The target is a cytosolic fatty-acid binding protein domain from Strongyloididae, a family of nematodes. Its site has two parts: a largely hydrophobic helical patch, and a more polar surface of strands and loops.

Target sequence: MSSPTIPSQFLNKGFVEASATGCDEYMALKGMPWLIRKLVCRTLTKGYFKITTEEVEGVYKIELGVSKSRNSYTFRLNESFEDIGFDSKKHRILFTYENDKIIEKHTHLEGERVGTSDDIFYWYFNNEGSLISECSFEKDGVKKTWLRTFQQE

The starting design, a 75-residue minibinder: SLPKLLKAEKVFDKAEKEFMEKFNAVMAKHPTGDDANEPEVKKEEAEMEKYFKVFLAAREVLIQAFKEQMRLEAQ

This is the structural model for those sequences.
Amino acid sequence: MSSPTIPSQFLNKGFVEASATGCDEYMALKGMPWLIRKLVCRTLTKGYFKITTEEVEGVYKIELGVSKSRNSYTFRLNESFEDIGFDSKKHRILFTYENDKIIEKHTHLEGERVGTSDDIFYWYFNNEGSLISECSFEKDGVKKTWLRTFQQE
Amino acid sequence: SLPKLLKAEKVFDKAEKEFMEKFNAVMAKHPTGDDANEPEVKKEEAEMEKYFKVFLAAREVLIQAFKEQMRLEAQ
Repeated sequence: MSSPTIPSQFLNKGFVEASATGCDEYMALKGMPWLIRKLVCRTLTKGYFKITTEEVEGVYKIELGVSKSRNSYTFRLNESFEDIGFDSKKHRILFTYENDKIIEKHTHLEGERVGTSDDIFYWYFNNEGSLISECSFEKDGVKKTWLRTFQQE
Repeated sequence: SLPKLLKAEKVFDKAEKEFMEKFNAVMAKHPTGDDANEPEVKKEEAEMEKYFKVFLAAREVLIQAFKEQMRLEAQ
């Protein structure tokens, strides 16, 4: 059985956030007070995304960023690992690929968010060829989506 | 190195505490944000944001120190 792979469209190219919608509404549905939403949505700008292959087959490195902050992970698809998130707390992180989307899932292992729902980010290309980061939250039949659009640098 | 990571953790904890104290003070005075556009509230926010920037810088140092320690432990 062959291992899943990330399509070359995602690989060896840097992508920089050009626009975003829905951050405040998404955070508000998650219950964040007005001031923290203002701070967080202001700092979660200028996103960055780059995936490269490693020498070992099936191993990838992803560089993620917001503003001037960068974080990286080394991973295999479908294999969870523990690492630190942008909140400086330990997460269990899983990358999968399905339906033309990279799925990045974070389970909180440390801090106040332990036991809350996972943060799930979908990475895919839209019909114009732009890279999209999509993160949604649903509560009581209401769904809010934080959508970021990236351009190749 | 483990000493570098432990130092980064201490600096982060102090910065987090100081930021949270300023953040909570603004929230206690302005819990709904209905007055967020008032000049004095904006001035309070600006002062609090100086602490937030220190906190973000400390967080970046901690993330990098953690990554370096993980790399060293994998050798």

The binder's two helices and their connecting loop cover target W34, L35, I36 and L39, and helix 2 continues across the strands to target D83 and I84. All structures and changes in binding described here are computed predictions, unconfirmed by measurement. Each variant carries substitutions in the reference, the best binder so far.

What happens with L62G and K67N, both in helix 2?

Result: The variant is inferior by the score. N67 loses the lysine's salt bridge to target D83 and hydrogen bond to the target S72 backbone. G62 gives up a faint contact with target S88, and glycine may also loosen the helix. Either substitution could be responsible.

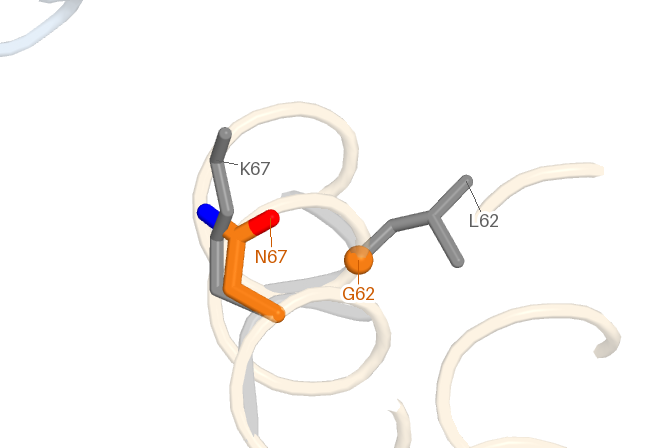
L62G and K67N, with the old binder overlaid on the new pose: old side chains are gray, new ones orange, and target residues, blue elsewhere, are too distant to appear. Dashes in these pictures mark polar contacts in a single prediction; a bond that most other predictions lack is treated as absent in the text.

How does F66K in helix 2 fare?

Result: By the score it is far inferior. F66 rested against target I84, but the variant cannot be placed reliably on the target, so its contacts offer no explanation.

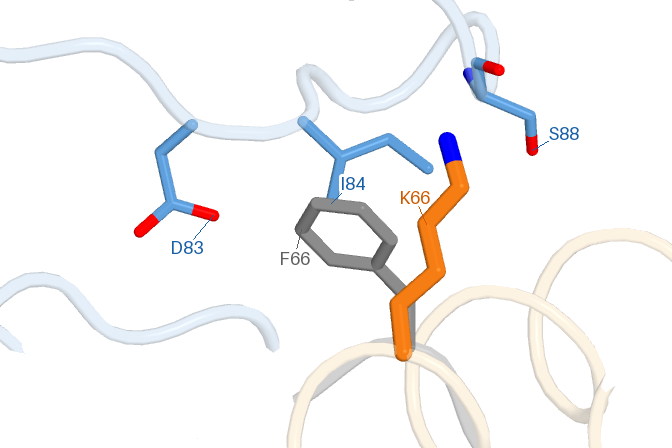
F66K overlaid on the earlier pose, beside target D83, I84 and S88.

What does F23A do in helix 1?

Result: Far superior by the score, it becomes the reference. Alanine only grazes target L35 and I36, where phenylalanine packed, but binder M20 and M27 now reach I36, and binder E16 pairs with target K89. The bulky ring may have kept its neighbours from settling onto the target.

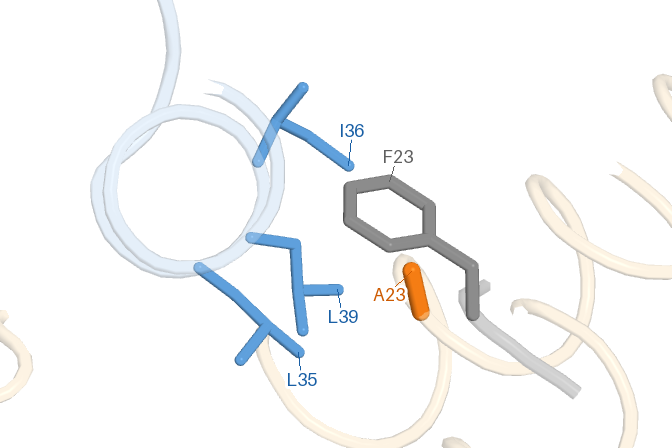
F23A beside target L35, I36 and L39.

What about P31Y in the loop, with K67H?

Result: This pair is far inferior by the score. Y31 gains packing against target W34. H67 hydrogen-bonds to target N71 and D83 but loses the salt bridge and the bond to target S72. Binder F19, M20 and M27 also leave target I36, so the cost may be spread over both patches.

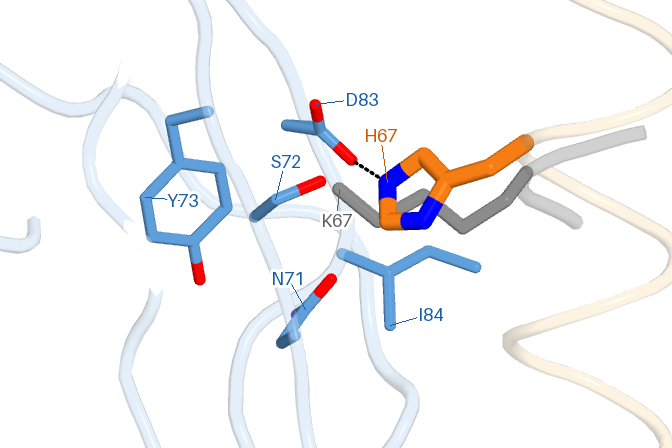
K67H near target N71, S72 and D83.

And G33I in the loop, with K67Y?

Result: The variant is inferior by the score. I33 lies against target W34, but the binder shifts, and Y67 trades target N71, S72 and D83 for target V16, V66, K46 and G47. The new contacts apparently fail to compensate.

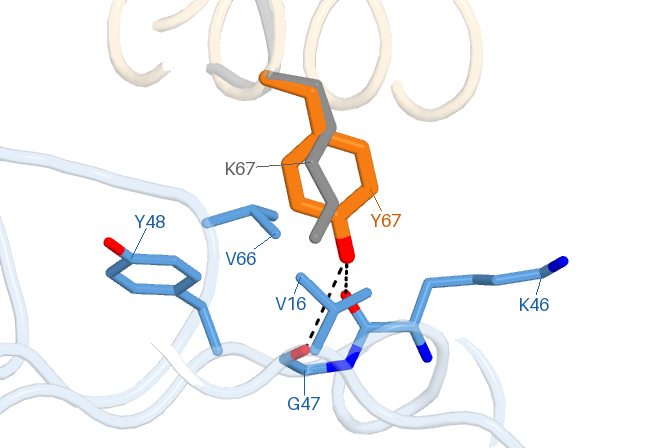
K67Y near target V16, K46, G47 and V66, with the old binder overlaid on the new pose.

What comes of combining E45M and F66K in helix 2?

Result: The combination is superior by the score, and both are kept. M45 gives up a salt bridge to target K38 but stays against target W34 and L35, which plausibly suit a nonpolar side chain. K66 retains target I84, hydrogen-bonds to the target S88 backbone and pairs with target E110. Since F66K alone fared badly in the starting design, its effect may depend on A23 or M45.

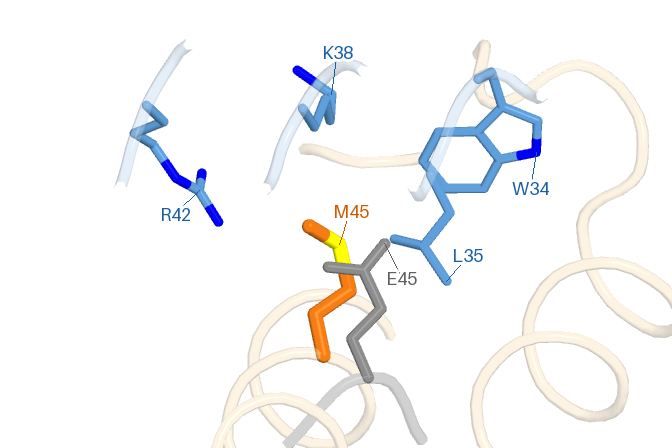
E45M beside target W34, L35 and K38.

What is the effect of M27L in helix 1 and R59Q in helix 2?

Result: The variant is comparable by the score, so the reference stands. L27 covers target P33, W34 and L35 as methionine did, while Q59 moves a backbone hydrogen bond from target F86 to D87.

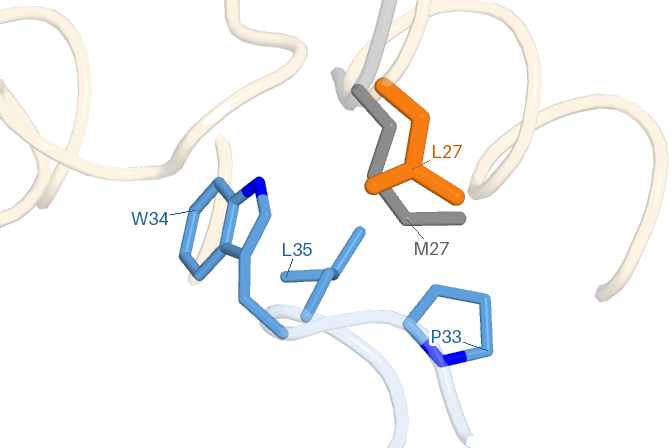
M27L beside target P33, W34 and L35.

How do the loop substitutions H30V and T32Y compare?

Result: By the score, little changes. V30 keeps the backbone hydrogen bond to target W34 and adds packing, while Y32, like threonine, only brushes that ring. Binder M45 loses target L35, perhaps offsetting the gain.

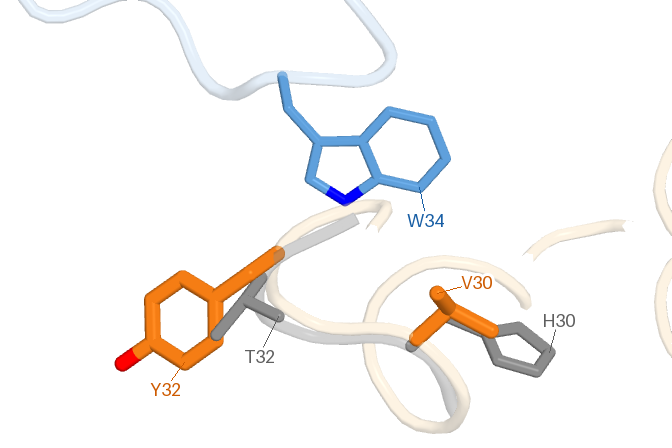
H30V and T32Y around target W34.

What follows from L6R in helix 1, with K66L?

Result: The pair is level with the reference by the score. Position 6 makes no lasting target contact either way. L66 loses the salt bridge to target E110 but packs against target I84 and S88, suggesting that the charge is dispensable.

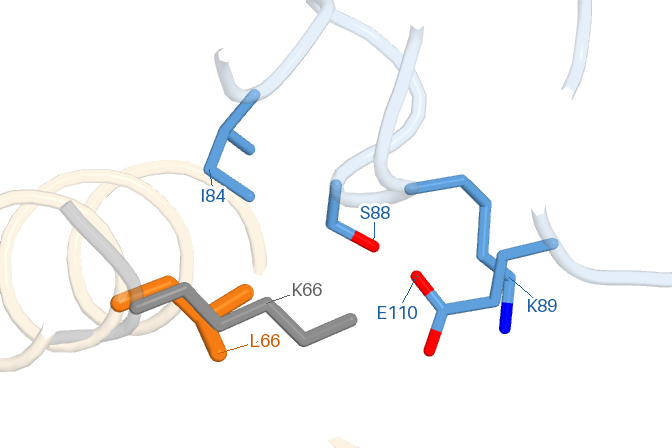
K66L near target I84, S88 and E110.

What if P31V accompanies K67W?

Result: The variant is inferior by the score. The V31 backbone gains a hydrogen bond to target W34. W67 hydrogen-bonds to target D83 but loses the salt bridge, the bonds to target N71 and S72, and contact with target I84. A large ring may fit poorly here.

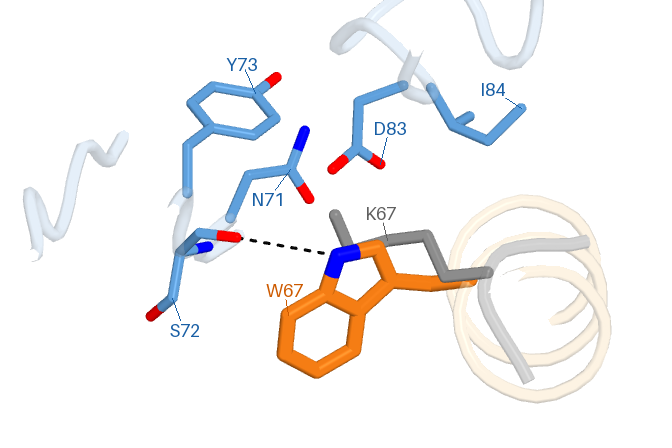
K67W among target N71, S72, D83 and I84.

How do M45I and M48V fare in helix 2?

Result: They are superior by the score and enter the reference together. I45 holds target W34 and L35 and adds target K38, while V48 keeps target L35 but lets go of L39. Compact branched side chains may fit this patch more snugly, though neither is tested alone.

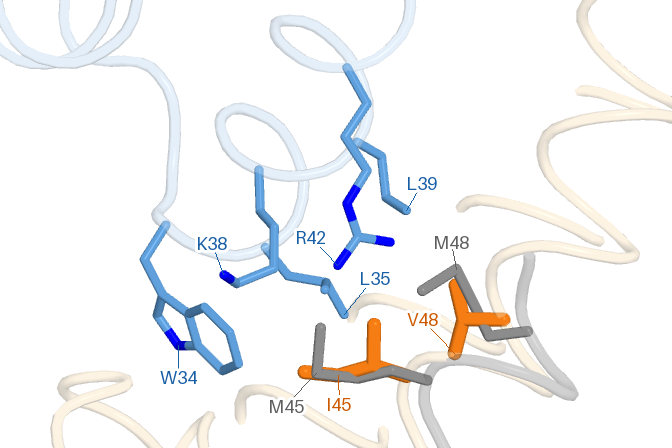
M45I and M48V facing target W34, L35, K38 and L39.

What does M27L do alongside Q64M in helix 2?

Result: The outcome is about even by the score. L27 keeps target P33, W34 and L35, although both it and binder M20 lose target I36. Q64 only skimmed target R70, so methionine has little contact to lose.

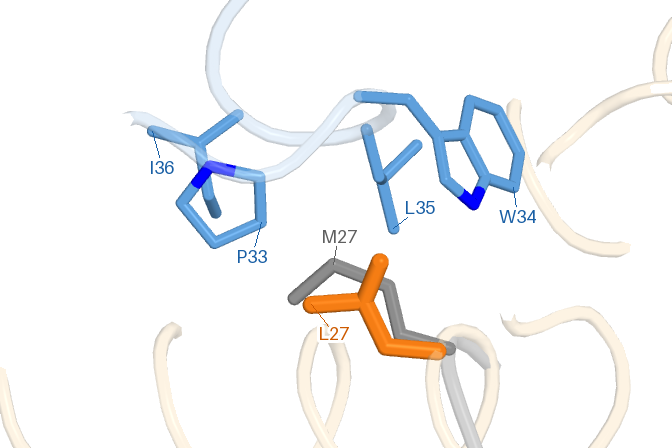
M27L near target P33, W34, L35 and I36.

What about E49D and K67L in helix 2?

Result: By the score, the variant is comparable. The shorter D49 still touches target L39 and pairs with target R42. L67 loses all the lysine's polar contacts but stays against target I84, so those bonds appear not to be essential in this setting.

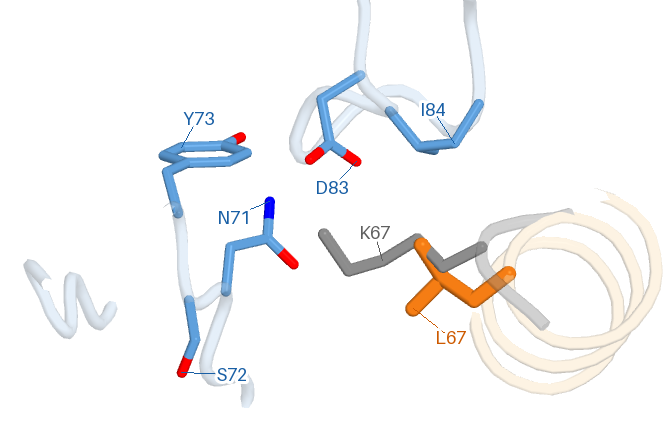
K67L among target N71, S72, D83 and I84.

Where do R59Q and M70L in helix 2 leave the design?

Result: It is essentially unchanged by the score. Q59 retains only target D87, and L70 keeps target D83 and I84 while losing E82. The longer side chains' extra reach seems to add little.

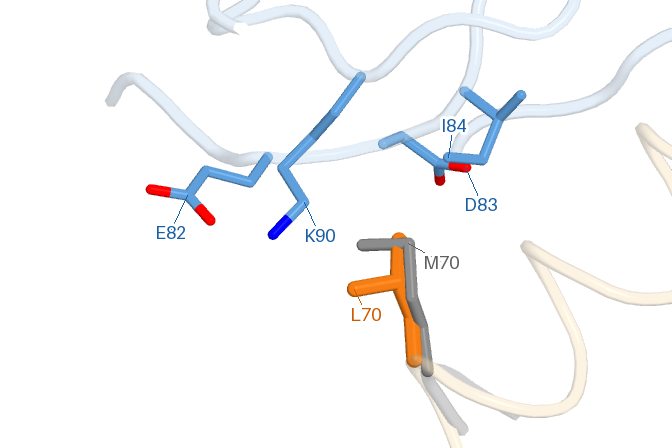
M70L beside target E82, D83 and I84.

What happens with V48A and L56V in helix 2?

Result: The variant roughly matches the reference by the score. A48 scarcely reaches target L35 and V56 loses target T43. Binder V26 gains contact with target W34, which may compensate.

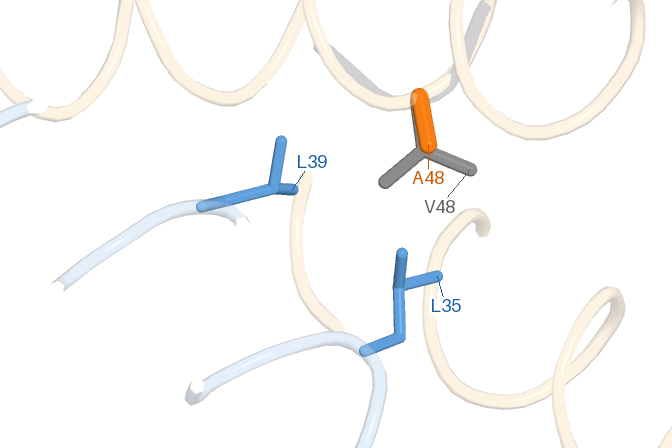
V48A near target L35 and L39.

How does the design respond to I45V and K66E?

Result: It is on a par by the score. V45 preserves the packing against target W34, L35 and K38. E66 still touches target I84 but puts a negative charge near target E110, and the contacts do not explain why this is tolerated.

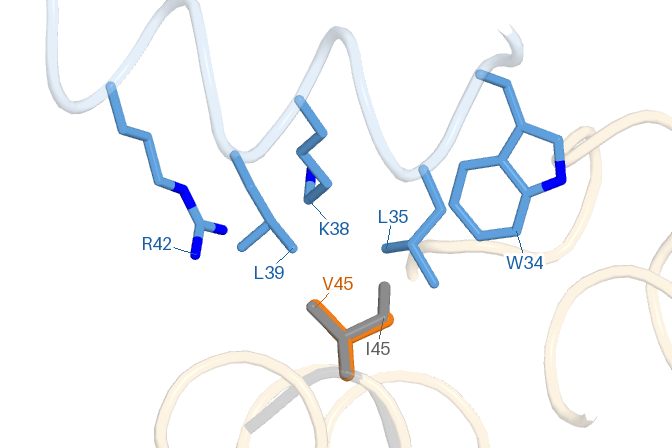
I45V beside target W34, L35 and K38.

What do M27L and R59Q do now that the reference carries I45 and V48?

Result: They are again neutral by the score. L27 loses target I36 but keeps its other partners, and Q59 bonds to the backbone of target D87 in place of F86.

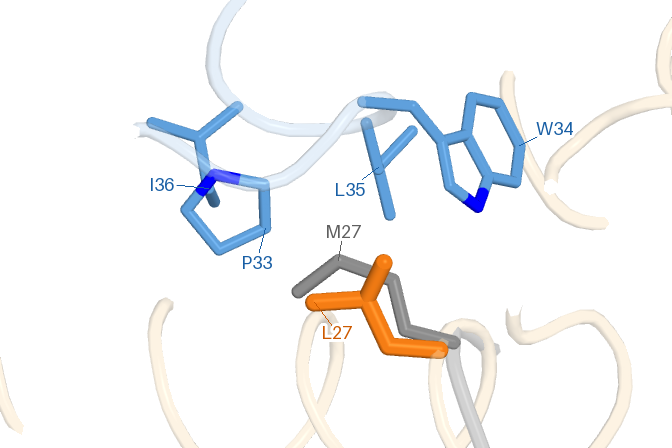
M27L facing target P33, W34, L35 and I36.

What is the effect of E44Q and E60F in helix 2?

Result: The variant is neither superior nor inferior by the score. Position 44 has no stable target partner before or after, and F60 exchanges a hydrogen bond to target S69 for packing against it, apparently an even trade.

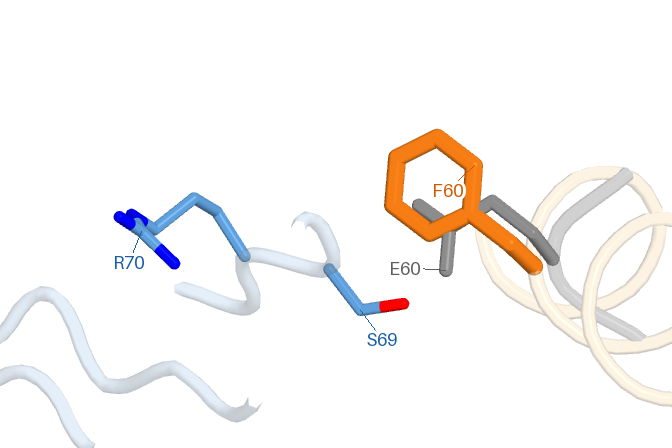
E60F beside target S69 and R70.

The best design overall carries F23A, E45I, M48V and F66K. It is far superior to the start by the score, and its interface is predicted with confidence.

Its sequence: SLPKLLKAEKVFDKAEKEFMEKANAVMAKHPTGDDANEPEVKKEIAEVEKYFKVFLAAREVLIQAKKEQMRLEAQ

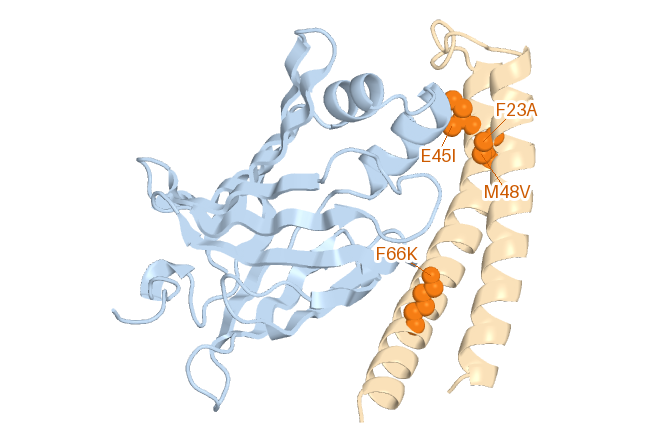
The final complex, with the target pale blue, the binder pale orange and side chains that differ from the start as orange spheres.

What does this target want from a binder?

On the target's helical patch, the predictions favor close hydrophobic cover from binder F19, M20, M27, I45, V48 and F52, with an acid at 49 facing target R42. The clearest preference is for small alanine over phenylalanine at binder position 23. Compact nonpolar residues at 45 and 48 are favored as a pair.

On the strands and loops, binder I63, K66, K67 and M70 surround target I84, and binder R59 meets the target's F86 to S88 stretch, where glutamine also serves. In the later designs, position 66 accepts lysine, leucine or glutamate, each touching target I84. At binder position 67 the predictions favor lysine or leucine. They argue against asparagine or an aromatic ring there, although each was tested with a second substitution. Extra packing from the binder's loop against target W34 brings no evident predicted gain.